# Mutating a minibinder along the strand edge of a Chloroflexota thioesterase

An arginine projects from a helix of this Chloroflexota thioesterase, beside a hydrophobic patch and an open β-strand edge. An 89-residue minibinder was modelled against that site. Every structure and binding effect described here was computed, and nothing was measured.

Target sequence: MTQMLELNQITQLPRFHRINIPQEYLDVMGHMNIRHYMGIFDDAAWDFFASFGMTQAYYDDTSGGAFALEQHICYLAEVHVGETVAIYTRVIGRSAKRIHFIHFMINETTGKLAATLEVLGSHVNREIRRTSPFPPGIAAQIDQILAEQDQLGWDAPICGVLKP

Starting binder: DIRRKLVTYEFGGYSRVVDVEYDDDDDDDDALIVHLRFRMDDDFVDLSDIVEFLYEGFPGFSIESVRIKRNEDSFFDELEVEVILRKLS

Here is the predicted structure of the unmutated complex.
């Protein structure tokens, strides 16, 4: 049986984005159009990658980049204009070139988990447009996050088919 | 029975050939599993384009989940998408 997560477990994770849903996200049905969920997750991803050294300066100073190889988004609850959502992120694992992580969208207004986005990402060399290993310093920072988050005592709700 | 089409569809101003396969979910009579394969790199396809394609092609369904996979061997030339659609009641 898959363990159900509680919000207090998810909010132990780092928060990388928080937004009040603006009127321009409105669908004709009075709630946020599902096309905007990924954009909110993408905004969180910038700060998430920066947290282990893939900052704007890194992208400006090197050929390094990041690419999403696999993404799995689940839409769990509607979000309405004027509600506030926050994105919390857990690292699941990594390989030499790849990082496996999951974002949680928490609706702070309703107290519900609104959506999840599980990602298998890869470091890339943007100059040659090929995947490449993480630099050792970045890899070490990801490993530190993994070691810290392994102490949480709960399992991330992953789909089981994404592999670093 | 798997139903398959090969269609040309305009995404964000770009014409794309989409291989579409879909079938009922074996475990859930109200769910439809849709597989899409795009023949171009993902720089020009985002989720909002996929959502619009699904709404036009599968009226009467809501989108429950989307999985997007890029083909590393093709150096980002191909995009595979699996969607679970839920019948609206």
């Amino acid at each position: 049986m898959t363990q159900m997560l509680e919000l207090n477990q998810i909010t132990q994770l780092p928060r990388f984005h928080r937004i009040n849903i603006p009127q321009e996200y409105l669908d004709v049905m009075g709630h946020m159009n599902i096309r905007h969920y990924m954009g909110i997750f993408d905004d969180a991803a910038w700060d998430f990658f920066a947290s282990f050294g893939m900052t704007q300066a890194y992208y400006d100073d090197t050929s390094g980049g990041a690419f999403a190889l696999e993404q799995h988004i689940c839409y769990l609850a509607e979000v309405h204009v004027g509600e506030t959502v926050a994105i919390y992120t857990r690292v699941i694992g990594r390989s030499a070139k790849r990082i496996h992580f999951i974002h949680f969208m928490i609706n702070e207004t309703t107290g519900k988990l609104a959506a999840t986005l599980e990602v298998l990402g890869s470091h890339v060399n943007r100059e040659i447009r090929r995947t490449s290993p993480f630099p050792p310093g970045i890899a070490a920072q990801i490993d530190q996050i993994l070691a810290e988050q392994d102490q949480l005592g709960w399992d991330a709700p992953i789909c089981g088919v994404l592999k670093p | 029975d798997i139903r398959r089409k090969l269609v040309t569809y305009e995404f964000g101003g770009y014409s794309r050939v989409v291989d579409v396969e879909y079938d009922d979910d074996d475990d859930d009579d109200d769910a439809l599993i849709v597989h899409l394969r795009f023949r171009m790199d993902d720089d020009f396809v985002d989720l909002s384009d996929i959502v619009e394609f699904l709404y036009e092609g599968f009226p009467g369904f809501s989108i429950e989940s989307v999985r997007i996979k890029r083909n590393e061997d093709s150096f980002f030339d191909e995009l595979e998408v699996e969607v679970i659609l839920r019948k609206l009641s």

The binder's fourth strand paired with the target's edge, its E64, V66, I68 and R70 making backbone hydrogen bonds to target Y75, I73, Q71 and L69, respectively. Its first helix lay across target I34, M38 and that arginine, R35. Each mutant was built on and compared with the current lead, initially this design.

## S65N + K69Y

On the pairing strand, binder S65 rested against target C74, and binder K69 against target E70. The double mutant ranked far lower. N65 only grazed target I73 and C74, Y69 stayed on E70, and binder R67 traded target V161 for a salt bridge to E70. A poorer fit at 65 or the lost positive charge at 69 could have been responsible.

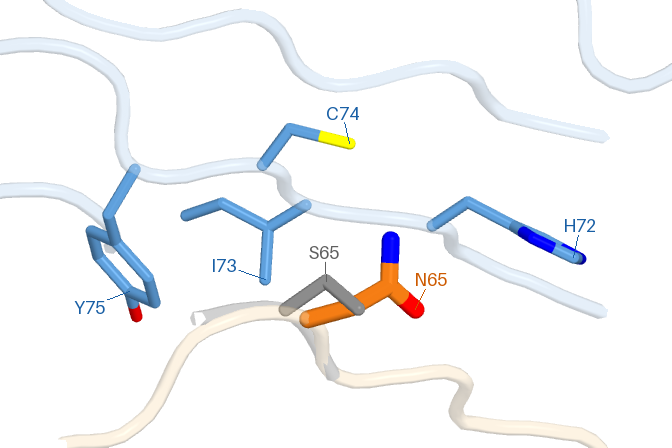
S65N beside target H72, I73, C74 and Y75, with the old side chain gray, the new one orange and target residues blue. The close-ups each come from a single predicted structure, whose polar contacts are dashed; the text counts only contacts that most of the models share.

## E52S + I68R

Binder E52, on the helix, formed a salt bridge with target R35, while I68 paired with target Q71. This combination was a far poorer predicted binder. It could not be placed reliably on the target, so no contacts explain the result.

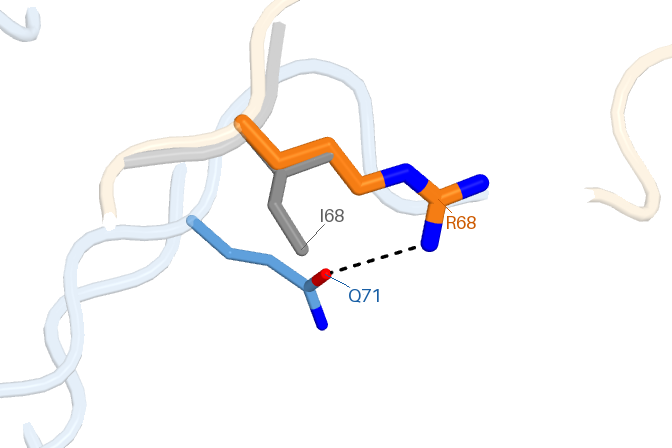
I68R with target Q71.

## Y55F

The binder's helical Y55 leaned on target I34. Removing its hydroxyl left the ranking about the same, and the lead stood. F55 still covered I34, suggesting that the ring supplied the useful contact.

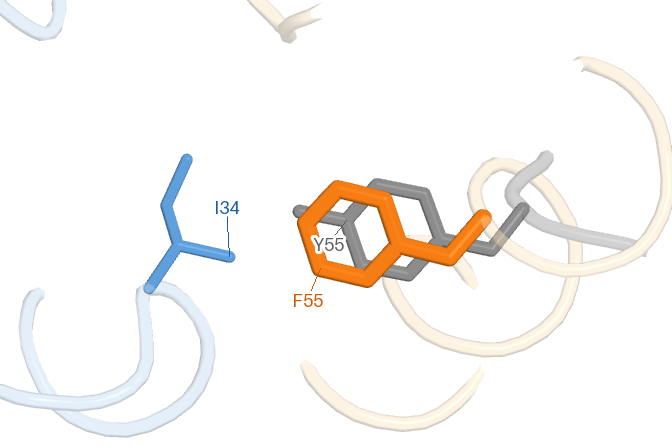
Y55F with target I34.

## S65V

Binder S65, against target C74, was now mutated alone. Valine underperformed in silico. It met target H72 instead, and binder R67 lost target V161. Although valine generally suits strands, this spot may prefer a smaller side chain, which would also fit the asparagine mutant.

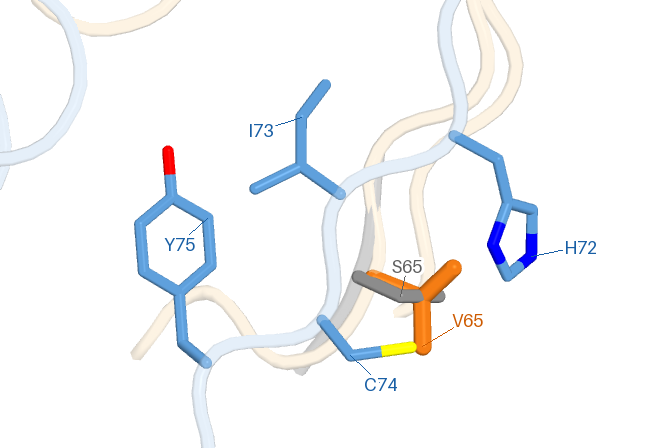
S65V beside target H72, I73, C74 and Y75.

## K69P + R70Y

Binder K69 touched target E70, while R70 lay against target F67 and hydrogen-bonded to A68, L69 and Q71. Replacing both was predicted to destabilize the complex severely. No dependable binding geometry emerged. Proline may have distorted the strand, and tyrosine cannot reproduce arginine's hydrogen bonding, but their effects were not separated.

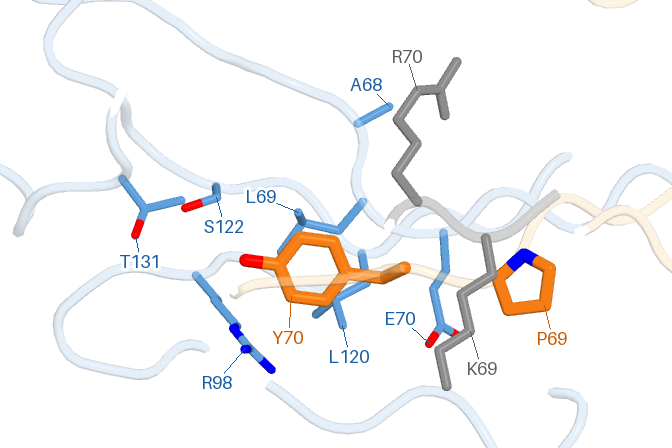
K69P + R70Y laid onto the earlier design's pose, near target A68, L69, E70 and R98.

## S48M

S48, on the binder's helix, only brushed target R35. The methionine mutant ranked higher and became the current lead. M48 settled against R35, binder D49 gained a salt bridge to it, and binder E52 gained a hydrogen bond to target N33. Methionine's long, flexible side chain probably suited the arginine's aliphatic stem, outweighing contacts lost by binder L47 and R67.

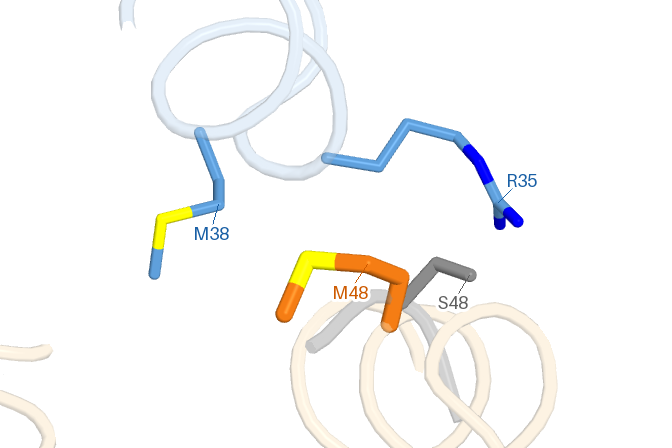
S48M with target R35 and M38.

## E56D + R70Q

Binder E56 scarcely reached target V28 from the helix, whereas R70 hydrogen-bonded to target A68, L69 and Q71. Shortening both gave a design inferior by the score. D56 made no lasting contact. Q70 touched target F67 and kept the backbone pairing with L69 but lost the bonds to A68 and Q71, which seems the likelier cost.

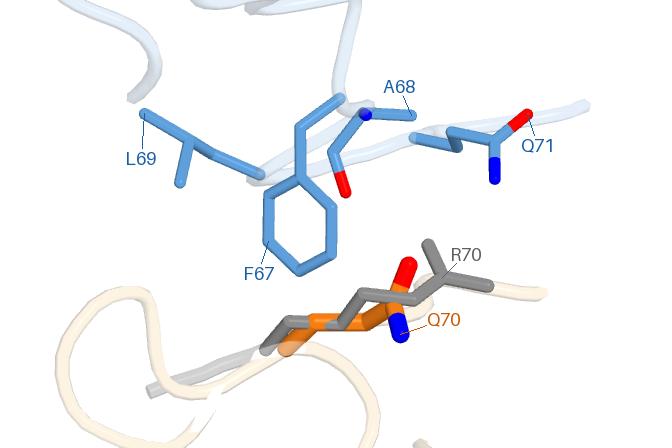
R70Q among target F67, A68, L69 and Q71.

## E52V + Y55H

In the current lead, E52 engaged target N33 and R35, and Y55 touched target M29 and I34. This mutant ranked roughly level and was not kept. V52 lay against R35, H55 stayed on I34, and binder M48 reached target M38. Nonpolar contact may have compensated for the lost salt bridge and hydrogen bond.

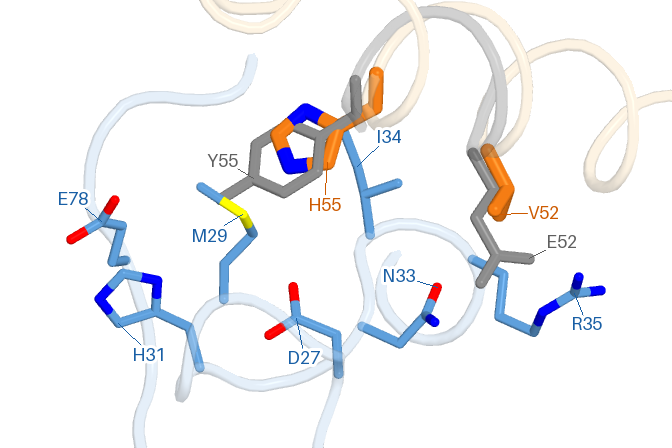
E52V + Y55H near target M29, N33, I34 and R35.

## A31I

A31 sat in a binder loop without persistent target contact. Isoleucine there made a poorer predicted binder. It did not engage the target either, but binder V51 lost its contact with target I34. The added bulk may have shifted the binder's fold, though the contacts do not show how.

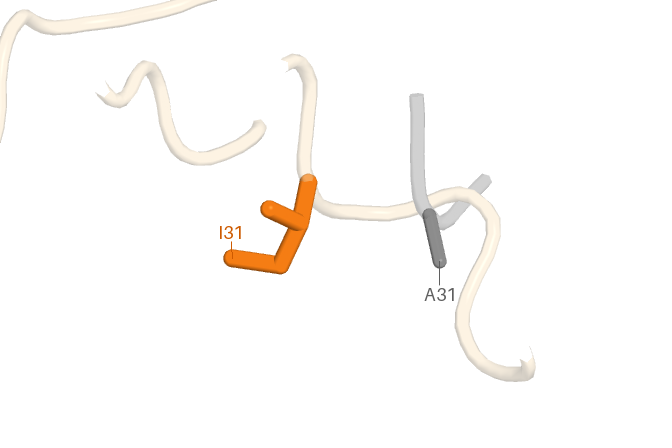
A31I, with the old binder laid onto the new pose and no target residue close enough to draw.

## V51I + F76Y

Binder V51 met target I34 from the helix, and F76 met target F67 and L69 from a loop. The pair outperformed the current lead in silico and was carried forward alongside S48M. I51 remained on I34, Y76 kept F67, and neighboring binder F75 gained target T131. Fuller coverage of I34 or a better-seated loop could explain the gain, since neither mutation was tried alone.

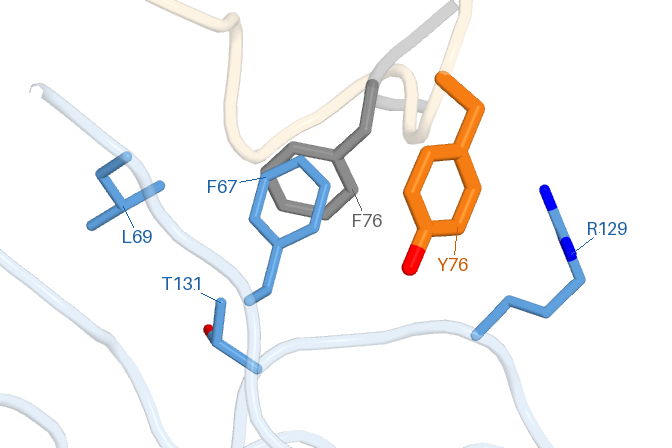
F76Y near target F67, L69, R129 and T131.

## Y55H + I68S

Binder Y55 covered target I34, and I68 paired with target Q71. With both mutated, the design ranked lower. Those contacts survived, but binder F44 lost target M38, and the hydrogen bonds from binder E52 to target N33 and binder R70 to target A68 disappeared. Since histidine had been tolerated alongside E52V, serine was the stronger suspect.

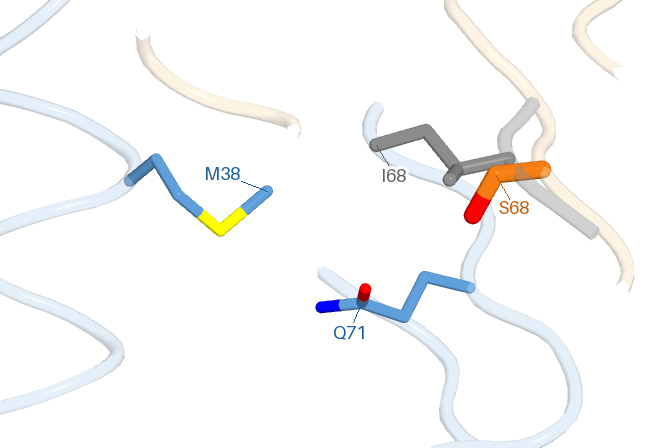
I68S with target M38 and Q71.

## R67Y + F75L

On the binder's strand, R67 touched target E70, while loop residue F75 nestled among target F67, V124, R129, R130 and T131. Predicted binding was essentially unchanged, so the lead stayed. Y67 hydrogen-bonded to E70 and contacted target H72, whereas L75 retained only F67 and R130. A gain on the strand may have offset a loss in the loop.

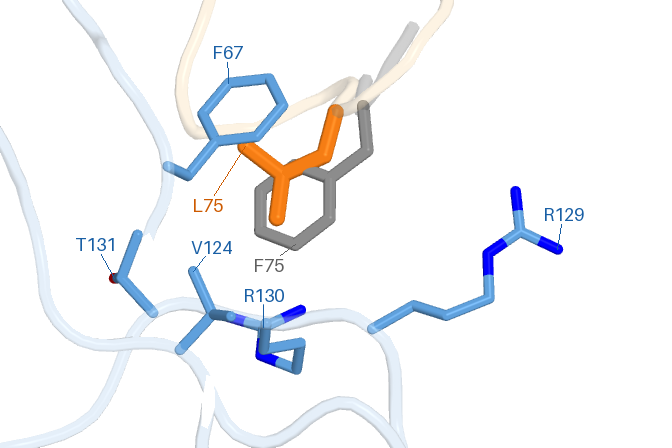
F75L among target F67, V124, R129, R130 and T131.

## I68S

Binder I68, the backbone partner of target Q71, was next changed by itself. Serine was predicted to destabilize the complex. The pairing held, but binder F44, E52 and R70 lost the same contacts as in Y55H + I68S. Isoleucine, hydrophobic and strand-favoring, probably helped hold the strand and helix in position.

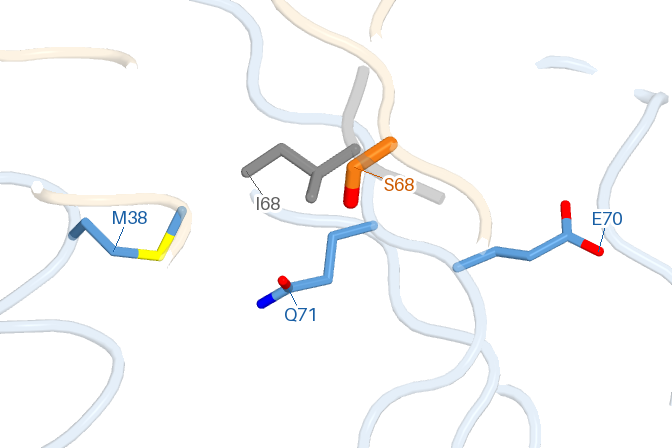
I68S beside target M38, E70 and Q71.

## V18L + I68S

Here the same mutation opposite target Q71 was joined by one at V18, which lay off the interface on the binder's second strand. The result was inferior by the score. L18 stayed out of steady contact and S68 kept its backbone bond, but binder R70 lost its hydrogen bond to Q71. Leucine apparently could not make up for the missing isoleucine.

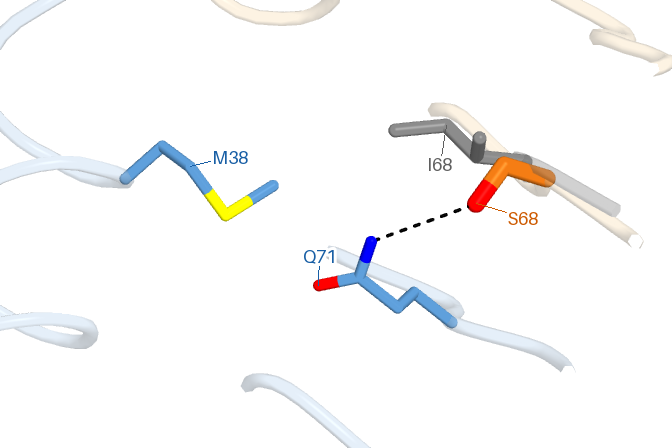
I68S in the double mutant, with target M38 and Q71.

## F44E + D46S

On the binder's helix, F44 lay against target M38, and D46 had no stable partner on the target. This mutant underperformed in silico. E44 left M38, S46 merely skimmed target R35, and binder R70 lost its bond to target Q71. A carboxylate is a poor match for methionine, so F44E plausibly contributed, though it was not isolated.

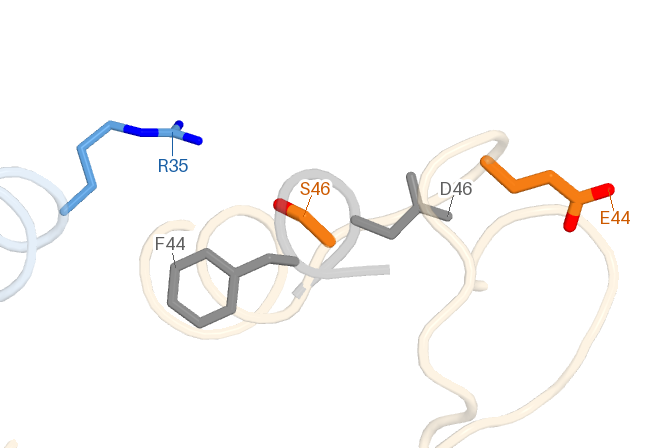
F44E + D46S near target R35, with the old binder laid onto the new pose.

## V66A + R70K

Binder V66 both paired with and pressed against target I73, and R70 engaged target F67, A68, L69 and Q71. The mutant ranked far below the current lead. Binder A66 kept only the backbone bond, and K70 lost Q71. Binder F44, F75 and Y76 also shed contacts. Reduced hydrophobic cover and the missing guanidinium may both have loosened the interface.

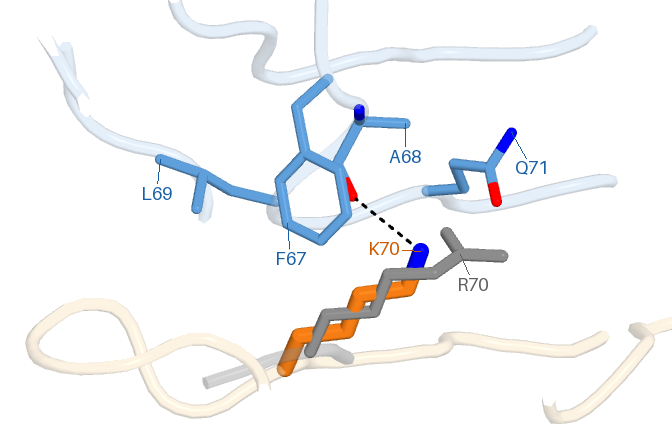
R70K among target F67, A68, L69 and Q71.

## E64L

Binder E64 made a backbone hydrogen bond to target Y75. Leucine ranked about the same and was not adopted. The bond persisted, suggesting that this position worked mainly through its main chain.

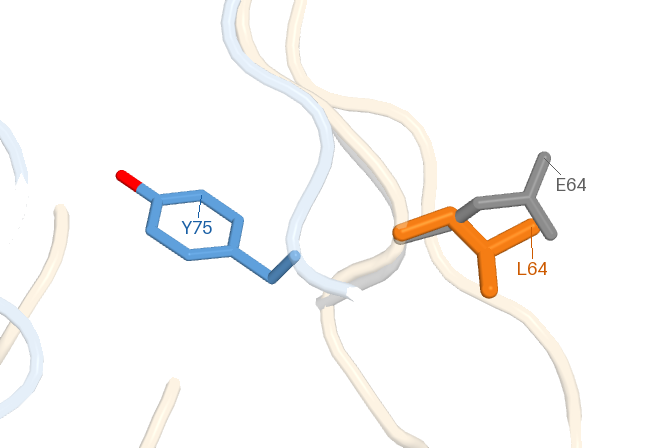
E64L with target Y75.

## S48M + V51I + F76Y

The best design overall carried these three mutations. It ranked far higher than the start, and its interface was predicted with confidence.

Final binder: DIRRKLVTYEFGGYSRVVDVEYDDDDDDDDALIVHLRFRMDDDFVDLMDIIEFLYEGFPGFSIESVRIKRNEDSFYDELEVEVILRKLS

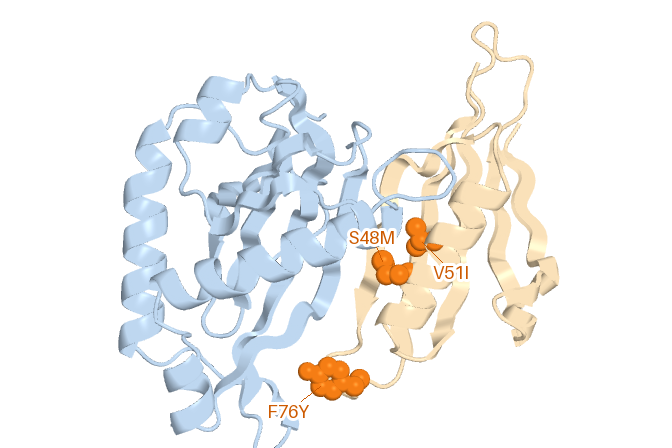
The final complex, with the target pale blue, the binder pale orange and the side chains of S48M + V51I + F76Y as orange spheres.

## What this target wants from a binder

The predictions favored a strand paired along target L69 to Y75, with small serine at binder position 65, branched hydrophobic residues at 66 and 68, and arginine at 70. Single mutants supported the preferences at 65 and 68, whereas those at 66 and 70 rested on double mutants.

Over target I34, R35 and M38, they favored a largely nonpolar helix face of F44, M48, I51 and a ring at 55, with binder D49 and E52 countering the arginine's charge. M48 was the only gain traced to a single mutation. In the loop, aromatic residues at binder positions 75 and 76 covered target F67 and its surroundings.

Y55F and E64L were tolerated, as were E52V + Y55H and R67Y + F75L. The predictions argued against enlarging binder residues 31 or 65 and against a polar residue at 68. With less certainty about the individual cause, they also disfavored a charge at 44, alanine at 66, proline or tyrosine at 69, and every replacement tried for R70.